Researcher: The target is polyhydroxyalkanoic acid synthase from Gammaproteobacteria, possibly just one domain of it, and the binder is a nanobody.

Target sequence: MAKISLTRAHQLGGAEVHRRVDALAQKLVTRFGGHYQWHDAAVRYQRAGGVDAVIECGAENIRIDVTLGPLAGFLRDTIERELNAALDSHLGG

Starting nanobody: QVQLVESGGGVVQTGDSLMLSCTVSGHTSNILSMGWFRQTPRKQREFVAAINVRSGKMIYGNSVKGRFTVSRDNAKNMVYLRMNSLKPEDTAVYFCAVLVLEDEDPEGIDYDIYWGQGTQVTVSS

Co-folded model of the target and the binder:
Amino acid sequence: MAKISLTRAHQLGGAEVHRRVDALAQKLVTRFGGHYQWHDAAVRYQRAGGVDAVIECGAENIRIDVTLGPLAGFLRDTIERELNAALDSHLGG
Amino acid sequence: QVQLVESGGGVVQTGDSLMLSCTVSGHTSNILSMGWFRQTPRKQREFVAAINVRSGKMIYGNSVKGRFTVSRDNAKNMVYLRMNSLKPEDTAVYFCAVLVLEDEDPEGIDYDIYWGQGTQVTVSS
């Protein structure tokens, strides 16, 4: 299984981080389908095709961990590039 | 929509070889990868092998490396699984699967997996 781990530093307050990560999660659903739910300070995004992501909102950073099923693993580089672009757009650009 | 039909399953003896075929039909122009999974009575569906349509790169589950080979017909609508040195542990229902890009619009990229109905492989001791 292919995996992607990304981290971005931020200097946002907790409420602002939550809003921006929620906006990112909503954008992922709009662009790529799937569903997400909040669990404490983390979002779990899941989508058909074997994509599962966890977005953790830390005090000073955001961590995204993505696991790709075997068929989707061939798309790892494409998905990582799209995630980097989305992070840049939603966390301070 | 795509439809997948597996064939080639059956009952064989330990050490035998068998080849499974999967015919993929319907709207096949956006298939990104193709592969095989299997399910035994006590476990979740296990990954067996996959091939990237564009690059031809192949990946295999650890339990089948060196024994199984995935391949694709040059006419591009068939995927095969050649199974050598079969063991009783390979007994399972084998499913063909394809990953499809449903929407190529940059605003709405959507990926789906389509599954066949499965073909039984039974390896006797």
């Amino acid at each position: 299984m292919a995996k992607i781990s990304l981290t971005r530093a931020h200097q946002l307050g907790g409420a602002e981080v939550h809003r921006r990560v929620d906006a990112l999660a909503q954008k992922l659903v709009t662009r790529f389908g799937g569903h997400y739910q909040w669990h404490d300070a983390a979002v779990r995004y899941q989508r058909a095709g074997g994509v599962d992501a966890v977005i953790e909102c830390g005090a000073e950073n955001i961590r995204i961990d993505v696991t790709l099923g075997p068929l989707a693993g061939f798309l790892r580089d494409t998905i990582e590039r799209e995630l980097n672009a989305a992070l840049d757009s939603h966390l301070g650009g | 929509q795509v439809q997948l039909v597996e064939s080639g399953g059956g009952v064989v003896q330990t050490g035998d070889s068998l080849m499974l075929s999967c015919t993929v039909s319907g709207h096949t122009s956006n298939i990104l990868s193709m592969g095989w999974f299997r399910q035994t009575p006590r476990k979740q569906r296990e990954f067996v092998a996959a091939i990237n349509v564009r690059s031809g790169k192949m990946i295999y589950g650890n339990s089948v490396k060196g024994r199984f080979t995935v391949s694709r017909d040059n006419a591009k609508n068939m995927v095969y699984l050649r199974m050598n040195s079969l063991k009783p542990e390979d007994t399972a229902v084998y499913f063909c699967a394809v990953l499809v890009l449903e929407d190529e619009d940059p605003e709405g990229i959507d990926y789906d997996i389509y599954w066949g109905q499965g073909t039984q492989v039974t390896v006797s001791s």

What is the site like?

Modeller: The target offers a hydrophobic patch of Pro70, Leu71, Ala72, Phe74 and Leu75, with Arg31 and Arg47 nearby. The nanobody meets it with all three CDR loops and some framework. Numbering runs sequentially along each chain, following no antibody scheme. All structures and outcomes here are computed predictions, not measurements.

Researcher: My claim is that the nanobody's Ile109→Gln variant is a better predicted binder than the start. Agree or disagree?

Modeller: Disagree; it's predicted to be about equal. In CDR3, Ile109 forms a backbone hydrogen bond with target Arg31. Glutamine loses it and only grazes target Arg31, Phe32 and Glu82, so that bond seems dispensable. The start remains the parent, the design we build on.

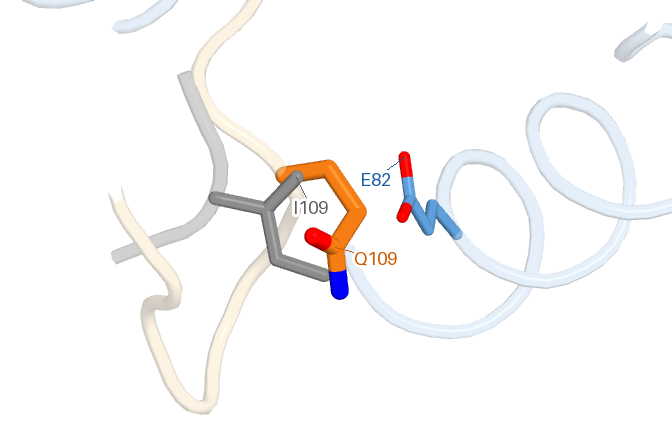
Ile109→Gln near target Glu82, with the old binder overlaid on the new pose, the old side chain gray, the new orange and the target's residues blue. Here and below, any dashes link polar atoms that lie close in one sampled model; the description keeps to bonds found in a majority of the models.

Researcher: Can you tell me whether Ile59→Gln + Ile109→Gly damages the interface?

Modeller: Binding is expected to hold. In CDR2, Gln59 keeps contact with target Phe74 but gives up Pro70. Gly109 merely brushes target Arg31, and binder Tyr111 loses its backbone hydrogen bond to target Arg47. The contacts don't explain why these losses are tolerated. The parent stays.

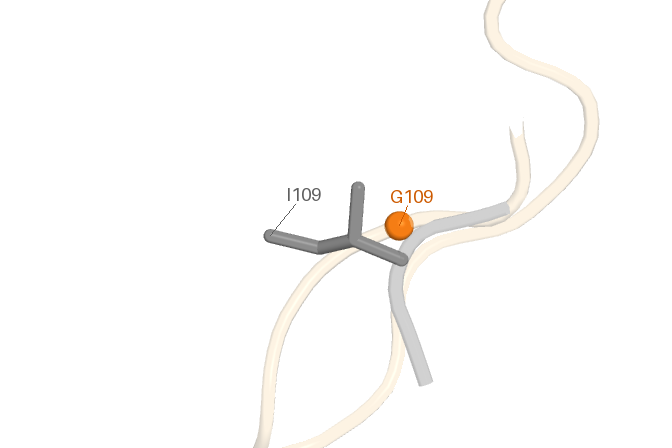
Ile109→Gly, with the old binder overlaid on the new pose.

Researcher: Would Tyr111→Phe be a gain or a loss for binding?

Modeller: A predicted gain, making this the new parent. This CDR3 ring keeps its contacts with target Arg47 and Leu75, including the backbone bond to Arg47, and adds target Val51 and Ala72. Removing the hydroxyl probably lets it settle among nonpolar groups without burying a polar one. Binder Leu99 also reaches target Leu75, while binder Ala50 leaves target Phe74.

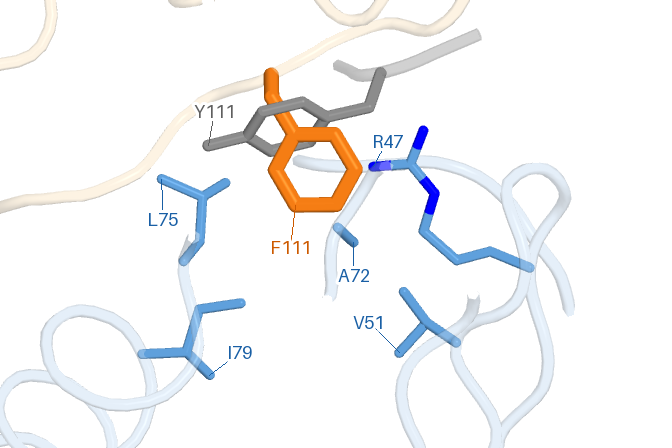
Tyr111→Phe among target Arg47, Val51, Ala72, Leu75 and Ile79.

Researcher: Could Ser33→Val + Asp103→Glu cost the binder some of its grip?

Modeller: No, the modelled grip tightens greatly, and both mutations carry forward. In CDR1, Val33 gives up serine's hydrogen bond to the backbone of target Leu71 but stays against target Phe74, plausibly a better partner for a nonpolar side chain. Binder Ala50 regains that ring, and binder Asp110 forms a salt bridge with target Arg47. CDR3 position 103 has no lasting contact either way, though neither mutation is tested alone.

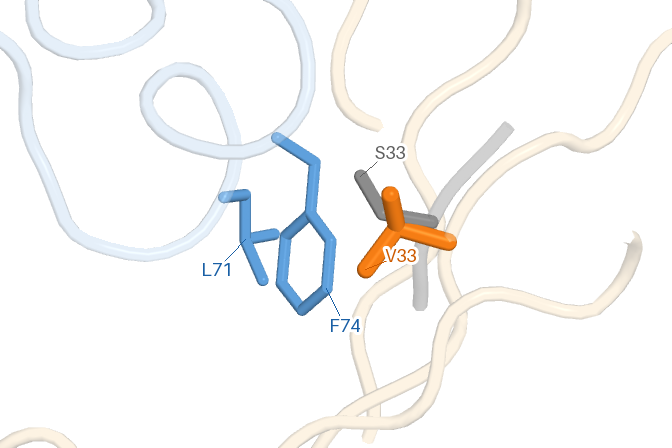
Ser33→Val beside target Leu71 and Phe74.

Researcher: Quick check on Asp112→His + Ile113→Leu: gain, loss, or wash?

Modeller: A predicted wash, so the parent stands. In CDR3, position 112 still only skims target Arg47, and leucine covers target Gly49 and Leu71 as isoleucine does. Binder Asp110 loses its salt bridge and binder Glu107 approaches the like-charged target Glu82, without evident net cost.

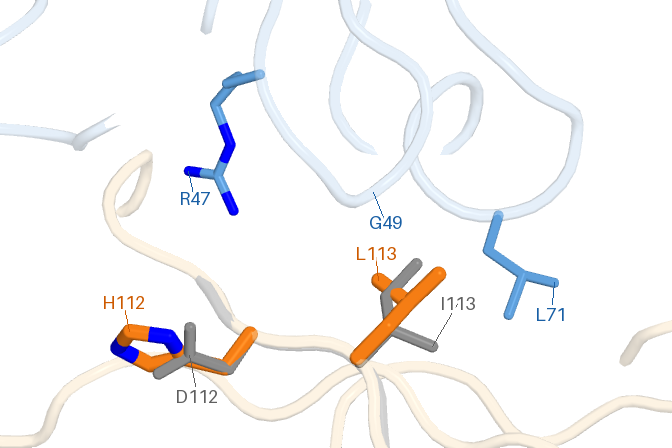
Asp112→His + Ile113→Leu with target Arg47, Gly49 and Leu71.

Researcher: Assume Leu99→Met + Phe111→Asn is introduced. Is binding predicted to drop?

Modeller: Yes, it's predicted to drop steeply. In the parent, Leu99 of CDR3 rests against target Leu71 and Leu75, and Phe111 lies among target Arg47, Gly49, Val51, Ala72 and Leu75. The variant cannot be placed reliably, so its contacts are unknown. A small polar asparagine probably replaces the ring poorly, but methionine may contribute too.

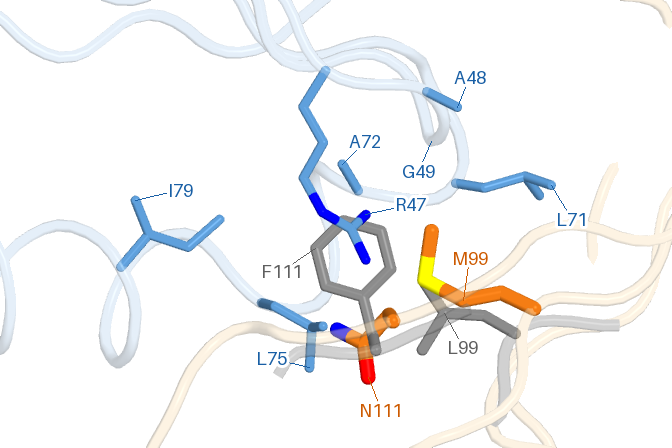
Leu99→Met + Phe111→Asn with target Arg47, Gly49, Leu71, Ala72 and Leu75.

Researcher: I claim Glu107→Thr + Ile109→Ala gives a better predicted binder than the parent. Agree or disagree?

Modeller: Agree, it's predicted to bind better, and becomes the parent. Glu107, in CDR3, has a backbone hydrogen bond to target Arg31. Threonine hydrogen-bonds to that arginine, adds a backbone bond with target Arg81 and touches target Glu82. Position 109 shifts from target Thr78 to Phe32 and Glu82. Shedding negative charge near that glutamate may help, as may reduced bulk; the effects aren't separated.

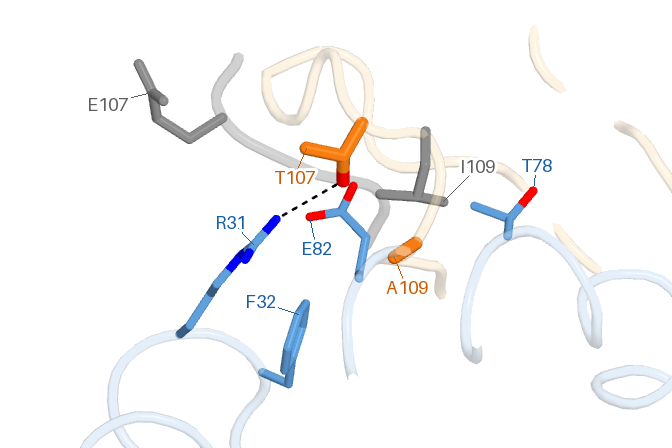
Glu107→Thr + Ile109→Ala with target Arg31, Phe32, Thr78 and Glu82, the old binder overlaid on the new pose.

Researcher: Would you say Asn52→Arg + Gly108→Ser damages the interface?

Modeller: Yes, predicted binding suffers. CDR2 position 52 meets target Phe74 either way. In CDR3, Gly108 lightly touches target Leu75 and Thr78, whereas serine grazes target Arg31, Thr78 and Glu82. Target Arg31 loses both its salt bridge with binder Asp105 and its hydrogen bond with binder Thr107, suggesting that the loop rearranges unfavorably.

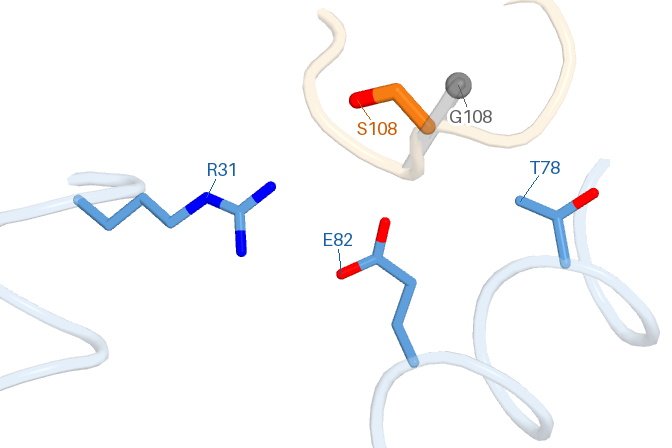
Gly108→Ser near target Arg31, Thr78 and Glu82.

Researcher: Is Ile113→Arg a gain or a loss?

Modeller: A large predicted loss. Isoleucine sits against target Gly49 and Leu71, and with arginine no trustworthy arrangement of the complex emerges. A long, charged side chain presumably fits badly on this nonpolar spot, where leucine is tolerated.

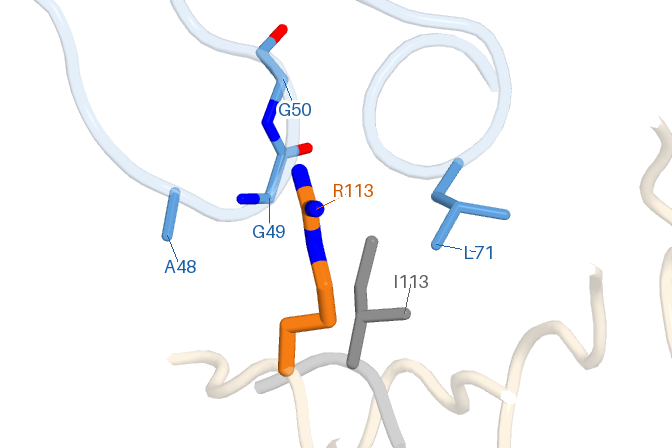
Ile113→Arg beside target Ala48, Gly49, Gly50 and Leu71.

Researcher: Could Asp110→Asn + Asp112→Glu loosen the binder's grip?

Modeller: No, the computed grip stays as before, and so does the parent. Asn110, in CDR3, trades the salt bridge with target Arg47 for a hydrogen bond, keeps target Phe32 and bonds to the backbone of target Arg31. Neutral hydrogen bonds apparently can stand in for the charge pair. Position 112 remains at the fringe of target Arg47.

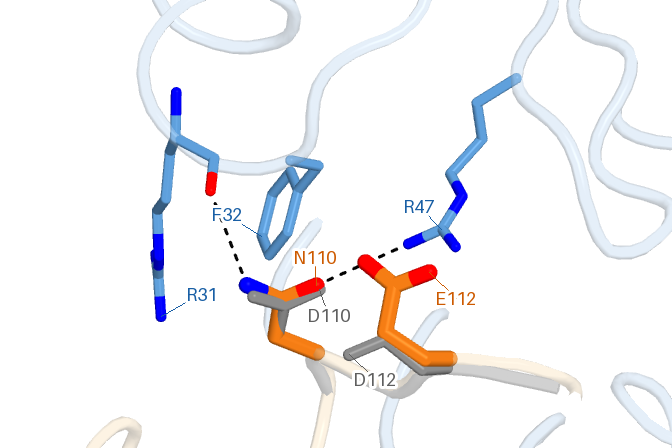
Asp110→Asn + Asp112→Glu with target Arg31, Phe32 and Arg47.

Researcher: A quick check on Asn52→Arg + Ala109→Val: gain, loss, or wash?

Modeller: A wash in the predictions, so neither is kept. Arg52 retains target Phe74. Valine adds target Thr78 and Ile79 to alanine's contacts, while binder Asp110 loses its salt bridge, so the changes may offset each other. Arg52 being tolerated here hints that Ser108 is the trouble in the earlier pair.

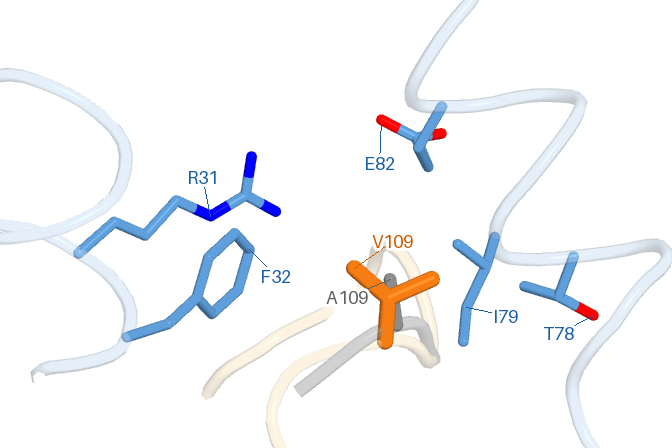
Ala109→Val among target Arg31, Phe32, Thr78, Ile79 and Glu82.

Researcher: Suppose Asp112→Tyr goes in. Is binding predicted to fall?

Modeller: Yes, it's predicted to fall sharply. Both side chains make only glancing contact with target Arg47, so the contacts don't explain it. Lost charge alone is a doubtful reason, since the variant carrying histidine here holds level.

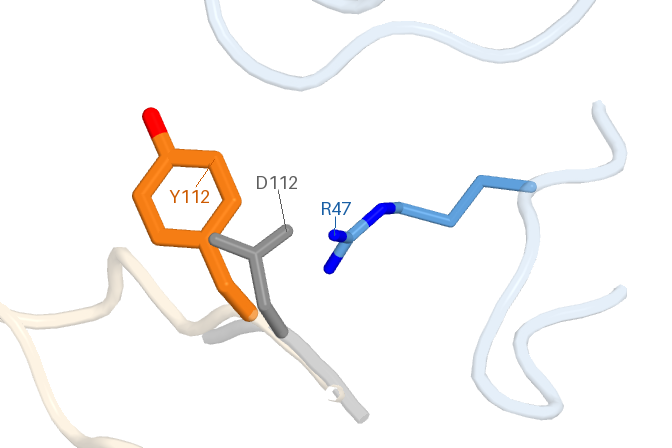
Asp112→Tyr beside target Arg47.

Researcher: My claim is that Ile31→Val + Asp110→Asn improves on the parent's predicted binding. Agree or disagree?

Modeller: Disagree; it's modelled as about equal and isn't adopted. Binder position 31, in CDR1, has no persistent contact before or after. Asn110 again replaces the salt bridge with hydrogen bonds to target Arg47 and the backbone of target Arg31, further suggesting that its charge is optional.

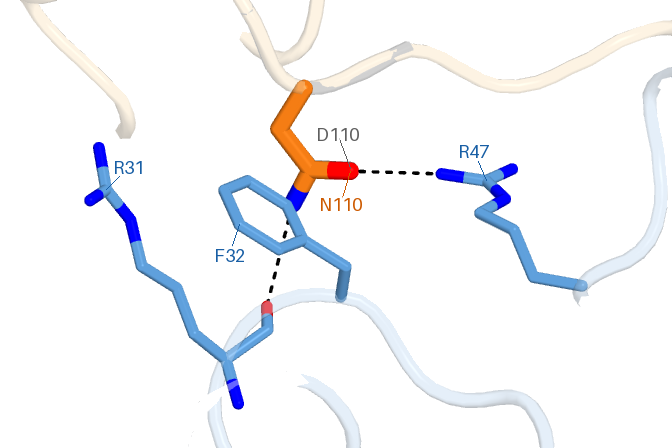
Asp110→Asn with target Arg31, Phe32 and Arg47.

Researcher: Can you tell whether Ile59→Val + Phe111→Leu harms the interface?

Modeller: Yes, binding is expected to suffer badly. The parent's Ile59 touches target Phe74, and its Phe111 spans target residues from Arg47 to Leu75. Both replacements are smaller, and the variant's placement is too uncertain to read. Hydrophobicity alone may not replace the broad ring at 111, although Val59 could share the blame.

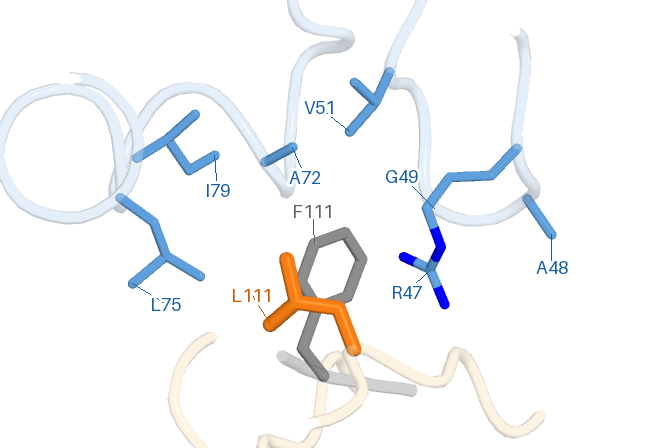
Phe111→Leu among target Arg47, Gly49, Val51, Ala72 and Leu75.

Researcher: Would Leu32→Glu be a gain or a loss?

Modeller: Neither, by prediction, and the parent is unchanged. Leu32 in CDR1 leans on target Leu75, which glutamate scarcely reaches. That contact seems expendable, perhaps because binder Leu99, Leu101 and Phe111 also cover the same leucine.

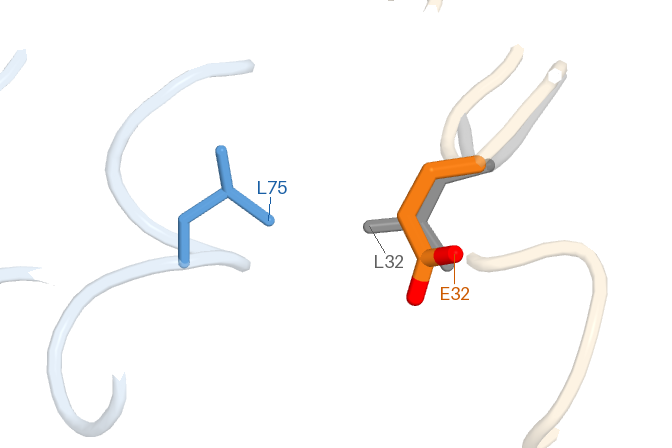
Leu32→Glu near target Leu75.

Researcher: Could Lys57→Trp + Asp105→Leu cost the binder some grip?

Modeller: Yes, the modelled grip loosens. In CDR2, tryptophan meets target Phe74 as lysine does. In CDR3, Leu105 cannot make aspartate's salt bridge to target Arg31 and finds no stable partner, and binder Thr107 loses its bond to that arginine too. This seems the likelier cause, though the mutations aren't separated.

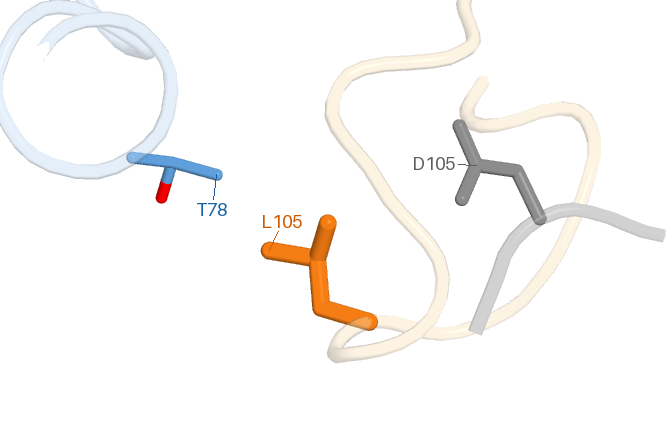
Asp105→Leu with target Thr78, the old binder overlaid on the new pose.

Researcher: Sanity check on Asp105→Ser + Gly108→Tyr: gain, loss, or wash?

Modeller: A predicted loss. Tyrosine lies against target Leu75 and Thr78, which glycine hardly reaches, but Ser105 has only a faint contact with target Arg31 in place of the salt bridge. Binder Thr107 loses its bond to that arginine, binder Ala109 leaves target Glu82, and binder Asp110 loses its bridge. The added packing apparently cannot compensate.

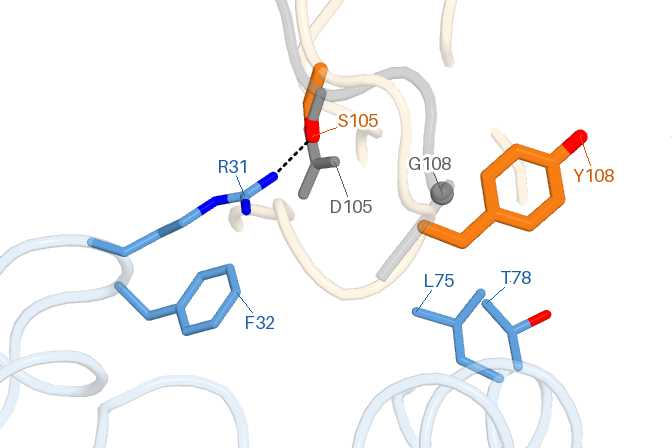
Asp105→Ser + Gly108→Tyr with target Arg31, Phe32, Leu75 and Thr78.

Researcher: Assume Gly108→Met is introduced. Does predicted binding drop?

Modeller: Yes, it's predicted to drop. Methionine replaces glycine's faint contacts with packing against target Arg31 and Glu82, plus a backbone hydrogen bond to the latter. Yet binder Asp105 and Thr107 both lose their bonds to target Arg31. Glycine probably permits a loop shape that supports those bonds, which also fits the serine and tyrosine variants.

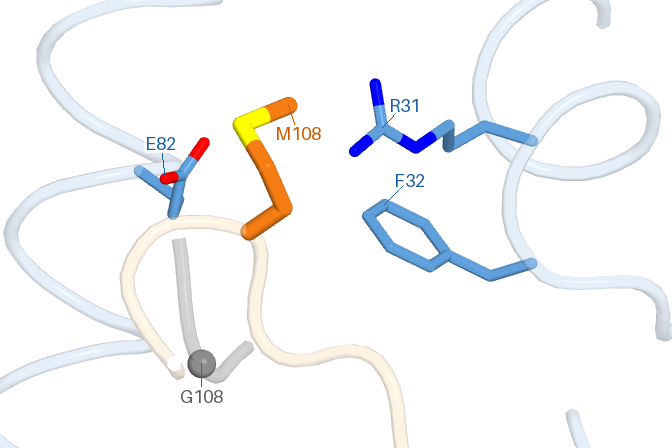
Gly108→Met with target Arg31, Phe32 and Glu82, the old binder overlaid on the new pose.

Researcher: I claim Val33→Leu + Asp105→Ser makes a better predicted binder than the parent. Agree or disagree?

Modeller: Disagree; it's predicted to bind far worse. The parent's Val33 touches target Phe74 and its Asp105 pairs with target Arg31, while the variant has no dependable placement. Leucine may be too bulky beside the ring, and serine removes the charge. The other Ser105 variant suffers less, which casts suspicion on leucine without isolating it.

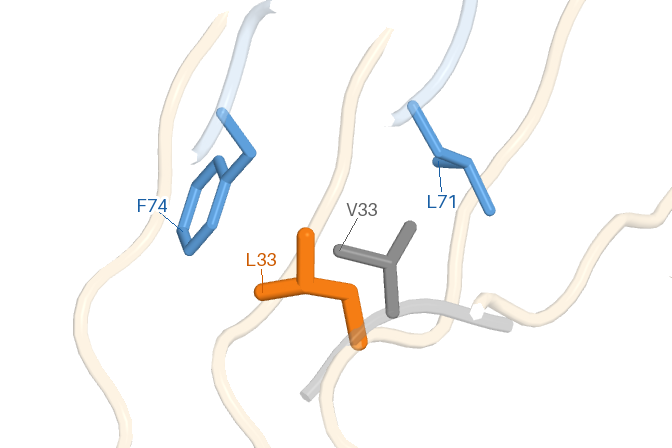
Val33→Leu beside target Leu71 and Phe74.

Researcher: Which design comes out best overall?

Modeller: The one carrying Ser33→Val + Asp103→Glu + Glu107→Thr + Ile109→Ala + Tyr111→Phe. It is predicted to bind far better than the start, with a confidently modelled interface.

Its sequence: QVQLVESGGGVVQTGDSLMLSCTVSGHTSNILVMGWFRQTPRKQREFVAAINVRSGKMIYGNSVKGRFTVSRDNAKNMVYLRMNSLKPEDTAVYFCAVLVLEEEDPTGADFDIYWGQGTQVTVSS

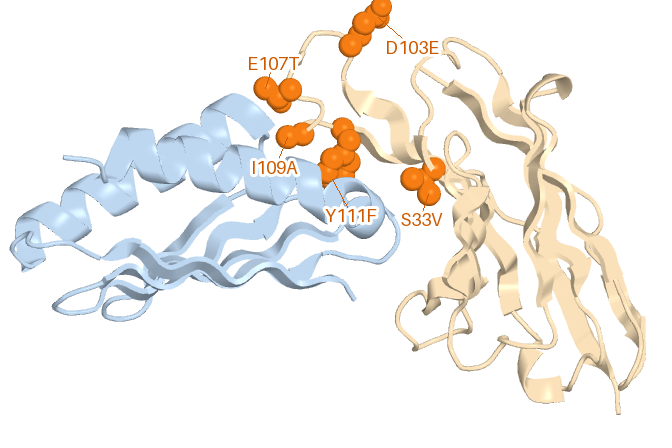
The whole final complex, with the target pale blue, the binder pale orange and side chains that differ from the start as orange spheres.

Researcher: What does this target want from a binder?

Modeller: The predictions favor closely fitted nonpolar side chains over the hydrophobic patch. On the binder, that means phenylalanine at 111 against target Val51, Ala72 and Leu75, and isoleucine or leucine at 113 against target Gly49 and Leu71. Paired mutations also support a compact valine at 33 beside target Phe74 and leucine at 99.

At the polar edge, they favor binder Asp105 and Thr107 holding target Arg31, with glycine at 108. Binder position 109 accepts alanine or valine, and 110 can meet target Arg47 with aspartate or asparagine. They argue against arginine at 113, tyrosine at 112, losing the ring at 111, and extra packing that comes at the expense of the bonds to target Arg31.